# Residue replacements in a minibinder against a cytochrome c domain-containing protein

The target was a Planctomycete-type cytochrome c domain-containing protein from unclassified Ignavibacteria.

Target sequence: MKKIFPLLLLLFYAGCDDTTTNIDDEIIPDSNVSYSKHIQPVFDAKCVNCHGAGTTEAGLDLTTWAGTTADPSIVSRGEPDNSKLVWTTEYPSRAGFPQMPPTDSPYLPFTTNQLKGLKTWIAEGAINN

Starting minibinder sequence: GLRLSPNVVKAEDGSLEVIATDERDFRRGIREARRILRKNRRALRRLRRILRRAKRNGNDLFPPFKDEDGEPVYFLRVRV

In silico complex, binder last:
């Protein structure tokens, strides 16, 4: 009588997608915007490759709250409409300012929610929260 | 945008923008904006608040930014 072939159990765990979140799917609240929870993650996803500690394009380090708020012209506390960070991340950017993220980069523009969240955080004082 | 004076433009969203390539013209632009807004007390209060907050944040003026052509730009926006 015919032999039963043993079932070969292959335990291959391909990659862990255990912590990856699409930042564009995260919702930033309309008020009490948190730098650490809502703002820094957007910078980590879209900005720090060029504005990080090892590569500080334009002298701007977006890896920390201190770096982000070091230049009051980049982030003018309480004045989102007069902050260079807002002008360049509007889509399209204000005419005559460079677009950030650059249009030829792999990074998508700030979503409407992300831009509103950034403006709200600045309007609330750009605090380290 | 509609140019209202040598250094002031009205943006499509209705805000006034002071735009200049040097500090002297930027300071002129602020004076031009005050003149344009002379009958709009709310907008004048906003402009004064913007300038006061810039001083409080350690900026006497907004430092220039370089445009796509590498030219310095002084820029200020007032919601009207």
């Amino acid at each position: 009588m015919k032999k039963i072939f043993p079932l070969l159990l292959l335990l291959f765990y391909a990659g862990c997608d255990d912590t990856t979140t699409n930042i564009d799917d995260e919702i930033i609240p309309d008020s009490n915007v948190s730098y650490s929870k809502h703002i820094q993650p957007v910078f980590d996803a879209k900005c720090v490759n060029c504005h990080g500690a090892g590569t500080t394009e334009a002298g701007l380090d977006l890896t920390t709250w201190a770096g982000t708020t070091a230049d009051p012209s980049i982030v003018s506390r309480g004045e989102p409409d007069n902050s260079k960070l807002v002008w360049t991340t509007e889509y399209p950017s204000r005419a005559g300012f460079p677009q950030m993220p650059p249009t030829d980069s792999p990074y998508l523009p700030f979503t409407t929610n992300q831009l509103k969240g950034l403006k709200t955080w600045i309007a609330e004082g750009a605090i380290n929260n | 945008g509609l140019r209202l004076s040598p250094n002031v433009v009205k943006a499509e969203d209705g805000s006034l923008e002071v735009i200049a390539t040097d500090e002297r013209d930027f300071r002129r632009g602020i004076r031009e904006a005050r003149r344009i807004l002379r009958k709009n007390r709310r907008a004048l209060r906003r402009l004064r608040r913007i300038l006061r907050r810039a001083k409080r944040n350690g900026n006497d003026l907004f430092p220039p930014f370089k445009d796509e052509d590498g030219e310095p730009v002084y820029f200020l926006r007032v919601r009207v």

All structures and changes in binding were predicted by computation, not measured.

1. The first candidate changed binder lysine 66 to arginine, leucine 76 to phenylalanine and arginine 77 to glutamate, all in strands. Lys66 and Leu76 only grazed target Pro98 and Asn82, respectively. Arg77 formed a salt bridge with target Glu90, lay against Asp81 and near the like-charged Arg94, and hydrogen-bonded through its backbone to Asn82. The calculation strongly disfavored the candidate relative to its parent, the best design so far, which here was the starting sequence. No reliable binding pose emerged. Placing an acid near target Asp81 and Glu90 was a likely cause, although the three replacements were not separated.

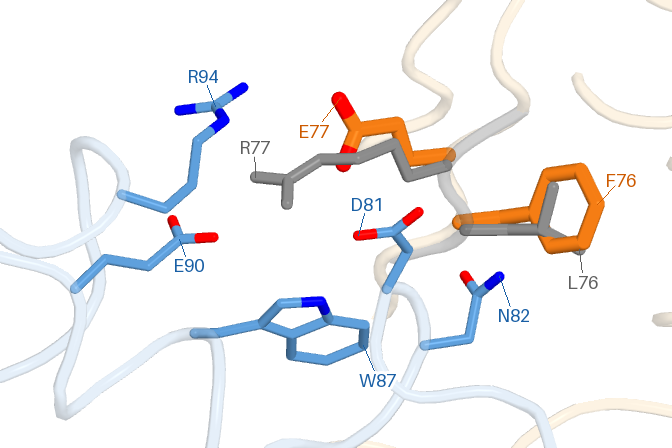
Arginine 77 to glutamate and leucine 76 to phenylalanine, laid onto the parent's pose, with old side chains in gray, new ones in orange and target Asp81, Asn82, Trp87, Glu90 and Arg94 in blue. Each close-up shows one of several predicted models, with close polar atoms joined by dashes; some don't hold up in repeat predictions, and the text doesn't count them.

2. Binder asparagine 57 was changed to tyrosine and phenylalanine 75 to tryptophan. Asn57, in a loop, rested on target Pro72, while Phe75, in the fifth strand, sat against target Trp87, Arg94 and Phe97. The pair was predicted to be very harmful and was dropped. The binder could no longer be placed with confidence. Both side chains had grown, and either might have crowded the interface.

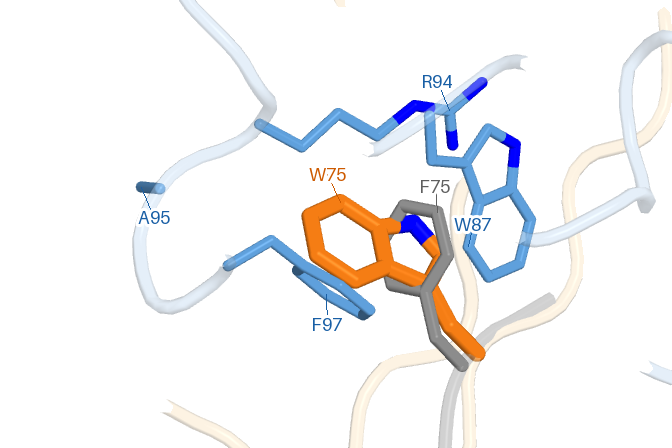
Phenylalanine 75 to tryptophan, beside target Trp87, Arg94, Ala95 and Phe97.

3. This candidate combined isoleucine 19 to valine with phenylalanine 75 to arginine. Binder Ile19, in the third strand, only brushed target Arg94, whereas Phe75 met that residue and the aromatic Trp87 and Phe97. The candidate was heavily disfavored by the calculation, and the parent stood. No dependable complex was obtained. A charged group was probably a poor substitute for a phenyl ring on this largely nonpolar patch, especially beside target Arg94, but Val19 may also have contributed.

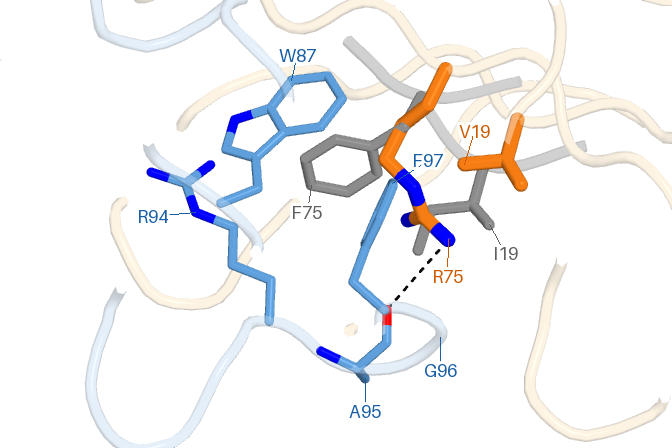
Phenylalanine 75 to arginine and isoleucine 19 to valine, with target Trp87, Arg94, Ala95, Gly96 and Phe97.

4. Binder phenylalanine 75, in contact with target Trp87, Arg94 and Phe97, was changed to proline with no other replacement. This was predicted to be severely harmful and was not kept. The pose was too uncertain to assign contacts. Proline lacks both the aromatic ring and the backbone amide hydrogen used in strand pairing, so it may have damaged packing and fold together.

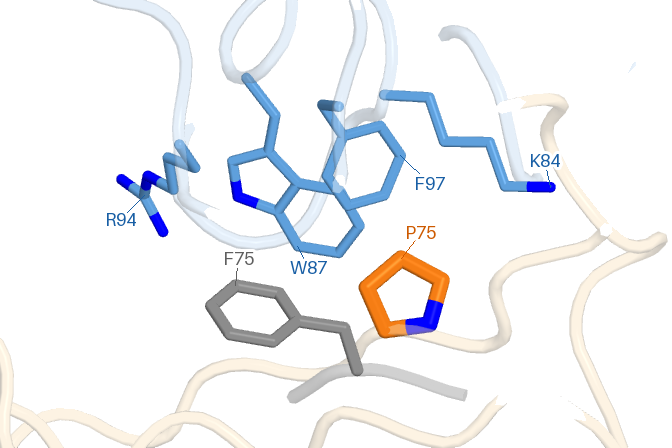
Phenylalanine 75 to proline, near target Lys84, Trp87, Arg94 and Phe97.

5. Aspartate 60, a binder loop residue with no persistent target contact, was changed to asparagine. The calculation favored this candidate, which became the parent. Asn60 likewise had no steady partner. Elsewhere, binder Phe75 gained packing against target Ala95 and binder Arg79 against target Asp81, while binder Phe65 lost touch with target Thr88. These shifts did not clearly explain the gain, though removing a negative charge may have altered how the loop settled.

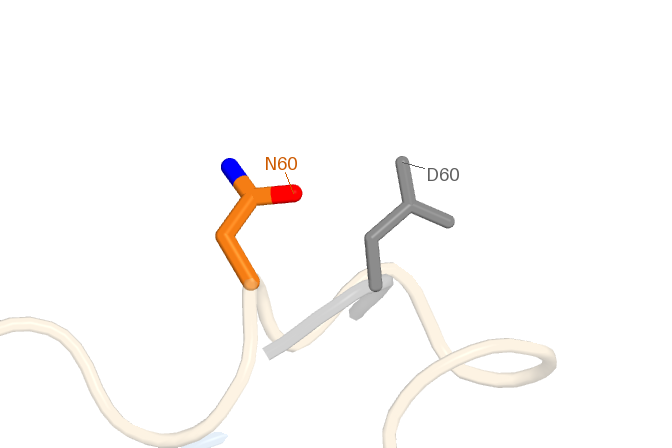
Aspartate 60 to asparagine, with no target residue near enough to be drawn.

6. Binder arginines 53 and 79 were both changed to histidine. From the second helix, Arg53 made a salt bridge with target Glu79 and a hydrogen bond to the backbone of target Gly78. Arg79, in the fifth strand, paired with target Asp81. The replacements were predicted to be harmful, and the parent was retained. His53 still touched target Glu79 and hydrogen-bonded to target Ser76 and the backbone of target Arg77, while His79 hydrogen-bonded to target Asp81. Both salt bridges were gone, suggesting that mostly neutral histidines suited these acids less well than arginines did.

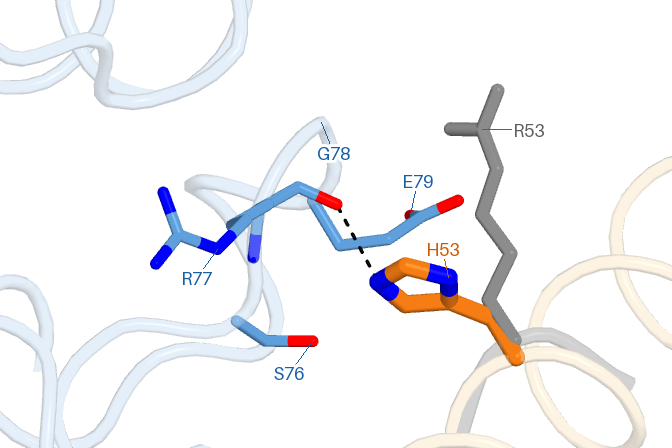
Arginine 53 to histidine, facing target Ser76, Arg77, Gly78 and Glu79.

7. The replacements here were proline 63 to glutamine, in a loop, and aspartate 67 to asparagine, in the fourth strand. The backbone of binder Pro63 hydrogen-bonded to target Lys84, and Asp67 lay against target Gly96. The pair was predicted to be helpful, and both were carried forward. The new residues kept the same contacts. Binder Leu61 now reached target Trp87 and binder Arg77 hydrogen-bonded to the backbone of target Asp81, although binder Arg79 lost its packing on that aspartate. A freer loop or the removal of another negative charge could have been responsible, but neither was tested alone.

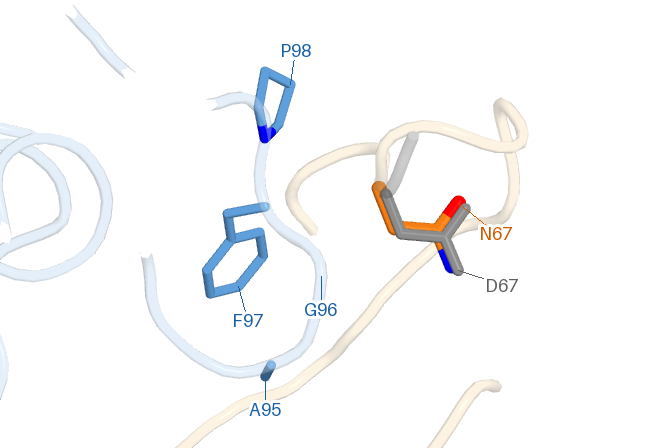
Aspartate 67 to asparagine, alongside target Ala95, Gly96, Phe97 and Pro98.

8. Three consecutive binder residues were replaced: phenylalanine 65 to arginine, lysine 66 to valine and glutamate 68 to glutamine. In the fourth strand, Phe65 nestled against target Lys84, Phe97 and Pro98, and Lys66 skimmed Pro98. Glu68, in the following loop, also touched Pro98 and shared a backbone-to-backbone hydrogen bond with target Gly96. The calculation disfavored the candidate, and it was set aside. The binder adopted a different pose, with Arg65 on target Tyr91, Leu108 and Pro109, Val66 just reaching target Tyr91, and Gln68 on target Glu90. Losing the phenyl ring plausibly loosened the original arrangement, although its share of the effect was unresolved.

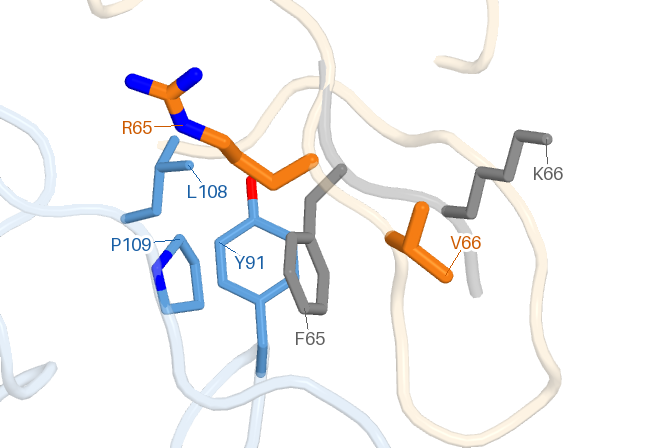
Phenylalanine 65 to arginine and lysine 66 to valine, with the parent laid onto the candidate's pose near target Tyr91, Leu108 and Pro109.

9. Binder glycine 29 was changed to alanine and glutamine 63 to leucine. Gly29, in the first helix, had no regular contact with the target, and Gln63 bonded through its backbone to target Lys84. The combination was predicted to be harmful and was not adopted. Leu63 preserved the hydrogen bond and added packing against target Ser73, but binder Leu61 came away from target Trp87. That exchange may have been unfavorable, or Ala29 may have affected the binder's fold.

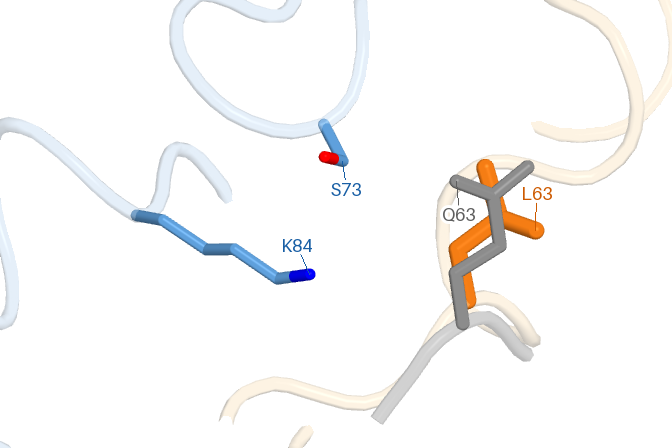
Glutamine 63 to leucine, next to target Ser73 and Lys84.

10. Isoleucine 50, in the binder's second helix, made only glancing contact with target Glu79 and Asn82 and was changed to lysine. The calculation disfavored this by a wide margin, leaving the parent in place. No trustworthy pose was found, despite nearby target acids that might have suited a lysine. The slight original contacts did not account for so large an effect. Isoleucine may instead have supported the binder's own hydrophobic packing.

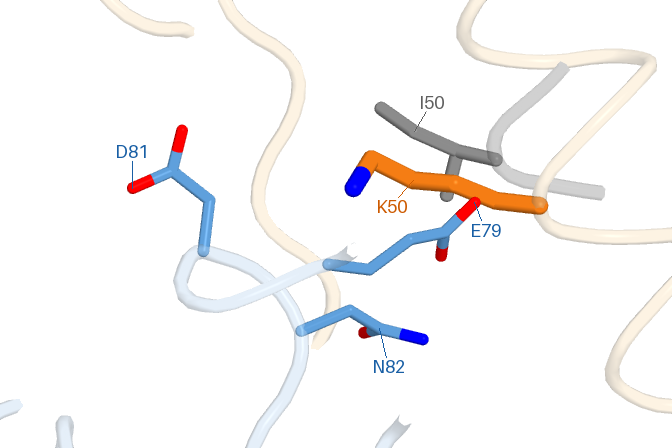
Isoleucine 50 to lysine, near target Glu79, Asp81 and Asn82.

11. This candidate changed arginine 3 to glutamine, serine 15 to threonine and aspartate 69 to lysine. These binder residues lay in the first strand, the third strand and a loop, respectively, and none touched the target consistently. The set was strongly favored by the calculation and gave the new parent. The new side chains also lacked steady contacts, but binder Phe65 regained target Thr88 and binder Arg77 packed against target Arg94. Those additions hardly explained the size of the gain. Threonine's preference for strands or the redistributed surface charge might have helped, but no single replacement could be credited.

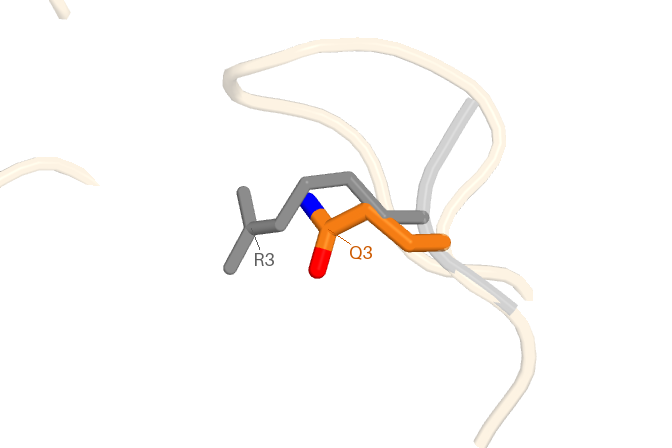
Arginine 3 to glutamine, with no target residue within drawing range.

12. Binder isoleucine 19 was changed to glutamate and arginine 48, in the second helix, to leucine. Neither had a lasting target contact in the parent. The pair was predicted to be highly harmful and was discarded. Glu19 touched target Ala95, and binder Asn59 settled on target Pro72 and Ser73. However, binder Arg49 lost its salt bridge to target Glu79, and binder Asn57 and Asn60 lost their packing and hydrogen bond, respectively, with target Pro72. Either replacement might have shifted the helix and adjoining loop.

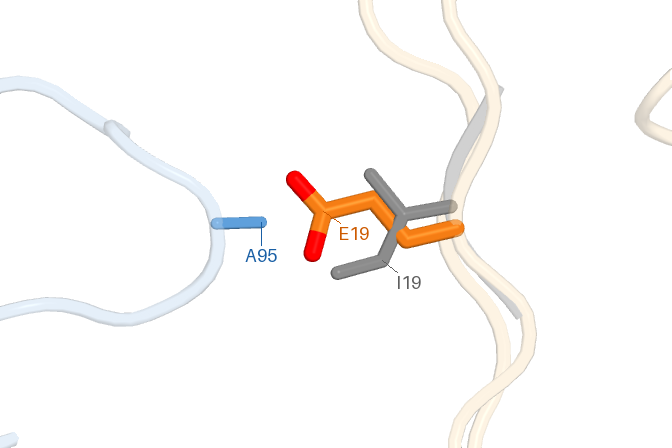
Isoleucine 19 to glutamate, beside target Ala95.

13. The sole replacement was binder arginine 77 to aspartate. The arginine formed a salt bridge with target Glu90, leaned on target Asp81 and the like-charged Arg94, and bonded through its backbone to target Asn82. The calculation strongly disfavored the change, and arginine was kept. As in candidate 1, an acid at this position left no reliable pose. Losing the salt bridge and repelling target Asp81 and Glu90 probably outweighed any attraction to Arg94.

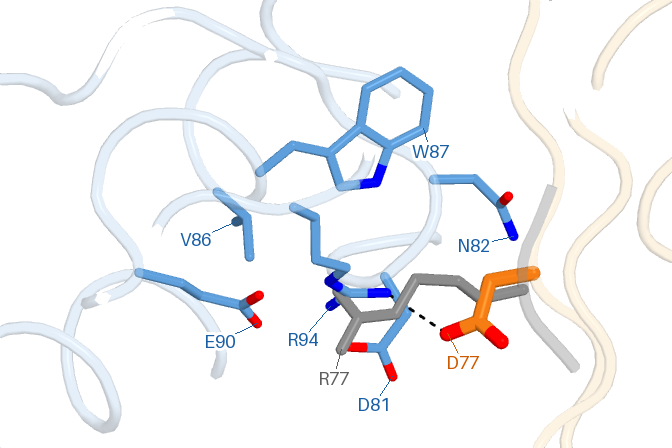
Arginine 77 to aspartate, among target Asp81, Asn82, Val86, Trp87, Glu90 and Arg94.

14. Binder glutamate 17 was changed to phenylalanine and arginine 49 to histidine. Each formed a salt bridge, Glu17 from the third strand to target Arg94 and Arg49 from the second helix to target Glu79. The candidate was predicted to be very harmful to binding and was rejected. Phe17 lay against Arg94 without offsetting its charge, and His49 had no stable target contact. A new salt bridge from binder Arg77 to target Asp81 apparently did not make up for the lost pairs.

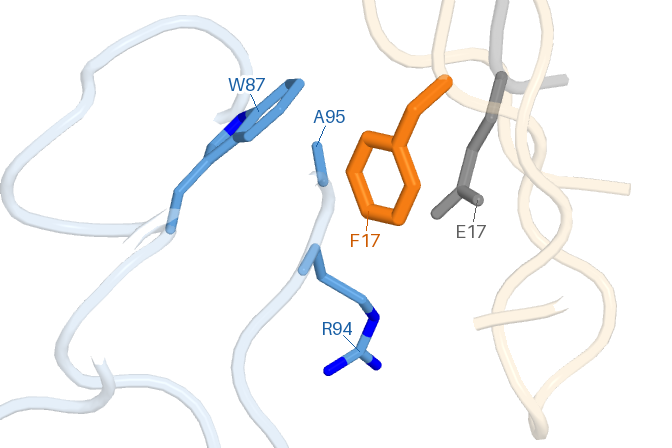
Glutamate 17 to phenylalanine, with target Trp87, Arg94 and Ala95.

15. Binder glutamate 17, the salt-bridge partner of target Arg94, was changed to arginine on its own. This was sharply disfavored by the calculation, so the parent remained. Arg17 placed a positive charge close to Arg94. Binder Phe75 also lost contact with that residue, binder Leu61 left target Trp87, and binder Glu68 lost its hydrogen bond to the backbone of target Gln99. Together with candidate 14, this suggested that an acid at position 17 helped hold the surrounding interface together.

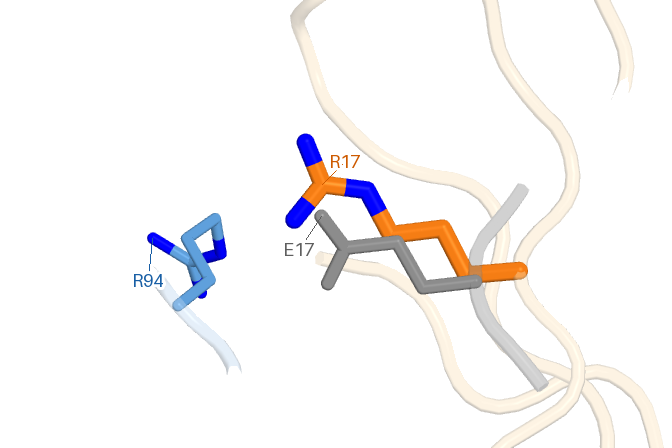
Glutamate 17 to arginine, opposite target Arg94.

16. Arginine 49 to histidine was paired with phenylalanine 75 to methionine. Binder Arg49 bridged to target Glu79, and Phe75 contacted target Trp87, Arg94, Ala95 and Phe97. The pair was predicted to be harmful and was not carried forward. His49 lost the salt bridge, while Met75 kept every partner except Ala95. Binder Arg53 moved its hydrogen bond along the target backbone from Gly78 to Arg77. The penalty was milder than in the other candidates altered at position 75, perhaps because flexible, nonpolar methionine partly imitated the ring, but it could not be divided between the two replacements.

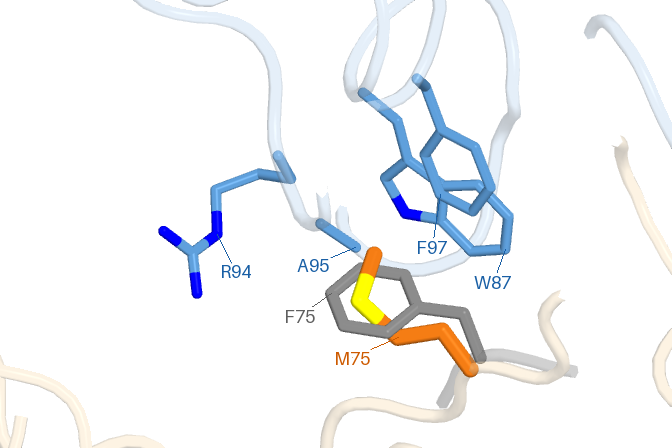
Phenylalanine 75 to methionine, against target Trp87, Arg94, Ala95 and Phe97.

Candidate 11 was the best design overall, with a confidently modelled interface, and the calculation favored it greatly over the start. It carried arginine 3 to glutamine, serine 15 to threonine, aspartate 60 to asparagine, proline 63 to glutamine, aspartate 67 to asparagine and aspartate 69 to lysine.

Final sequence: GLQLSPNVVKAEDGTLEVIATDERDFRRGIREARRILRKNRRALRRLRRILRRAKRNGNNLFQPFKNEKGEPVYFLRVRV

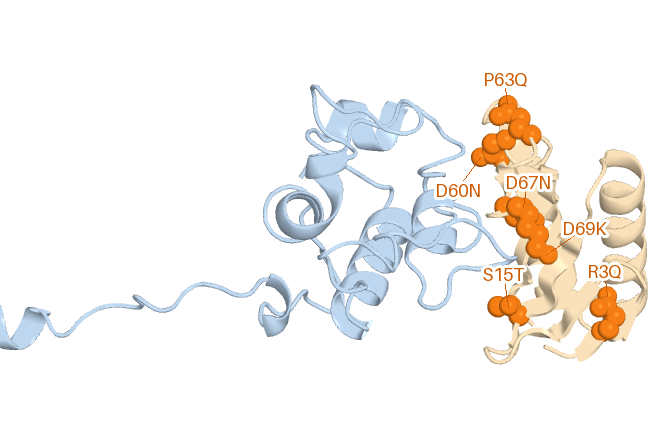
The whole final complex, with the target in pale blue, the binder in pale orange and side chains that differ from the start as orange spheres.

Against this target, the predictions favored a nonpolar center flanked by complementary charges. Binder Phe65 and Phe75 covered target Trp87 and Phe97, supported by binder Leu61 and Val73. Around them, the preferred design had an acid at binder position 17 for target Arg94, and arginines at 49 and 53 for target Glu79, at 77 for target Glu90 and at 79 for target Asp81. In the binder's loops, Asn57 and Asn60 met target Pro72, and Glu68 hydrogen-bonded to the target backbone at Gly96 and Gln99.

Single replacements argued most clearly against reversing the charge at binder position 17 or 77, placing proline at 75, or putting lysine in place of Ile50. Candidates that exchanged either phenylalanine in other ways, or traded salt-bridging arginines for histidine, were also disfavored, though always with several replacements at once. The predicted gains came from leaving the central side chains intact and changing positions with little or no side-chain contact. Each favored candidate removed an aspartate from binder position 60, 67 or 69, a pattern tested in isolation only at position 60.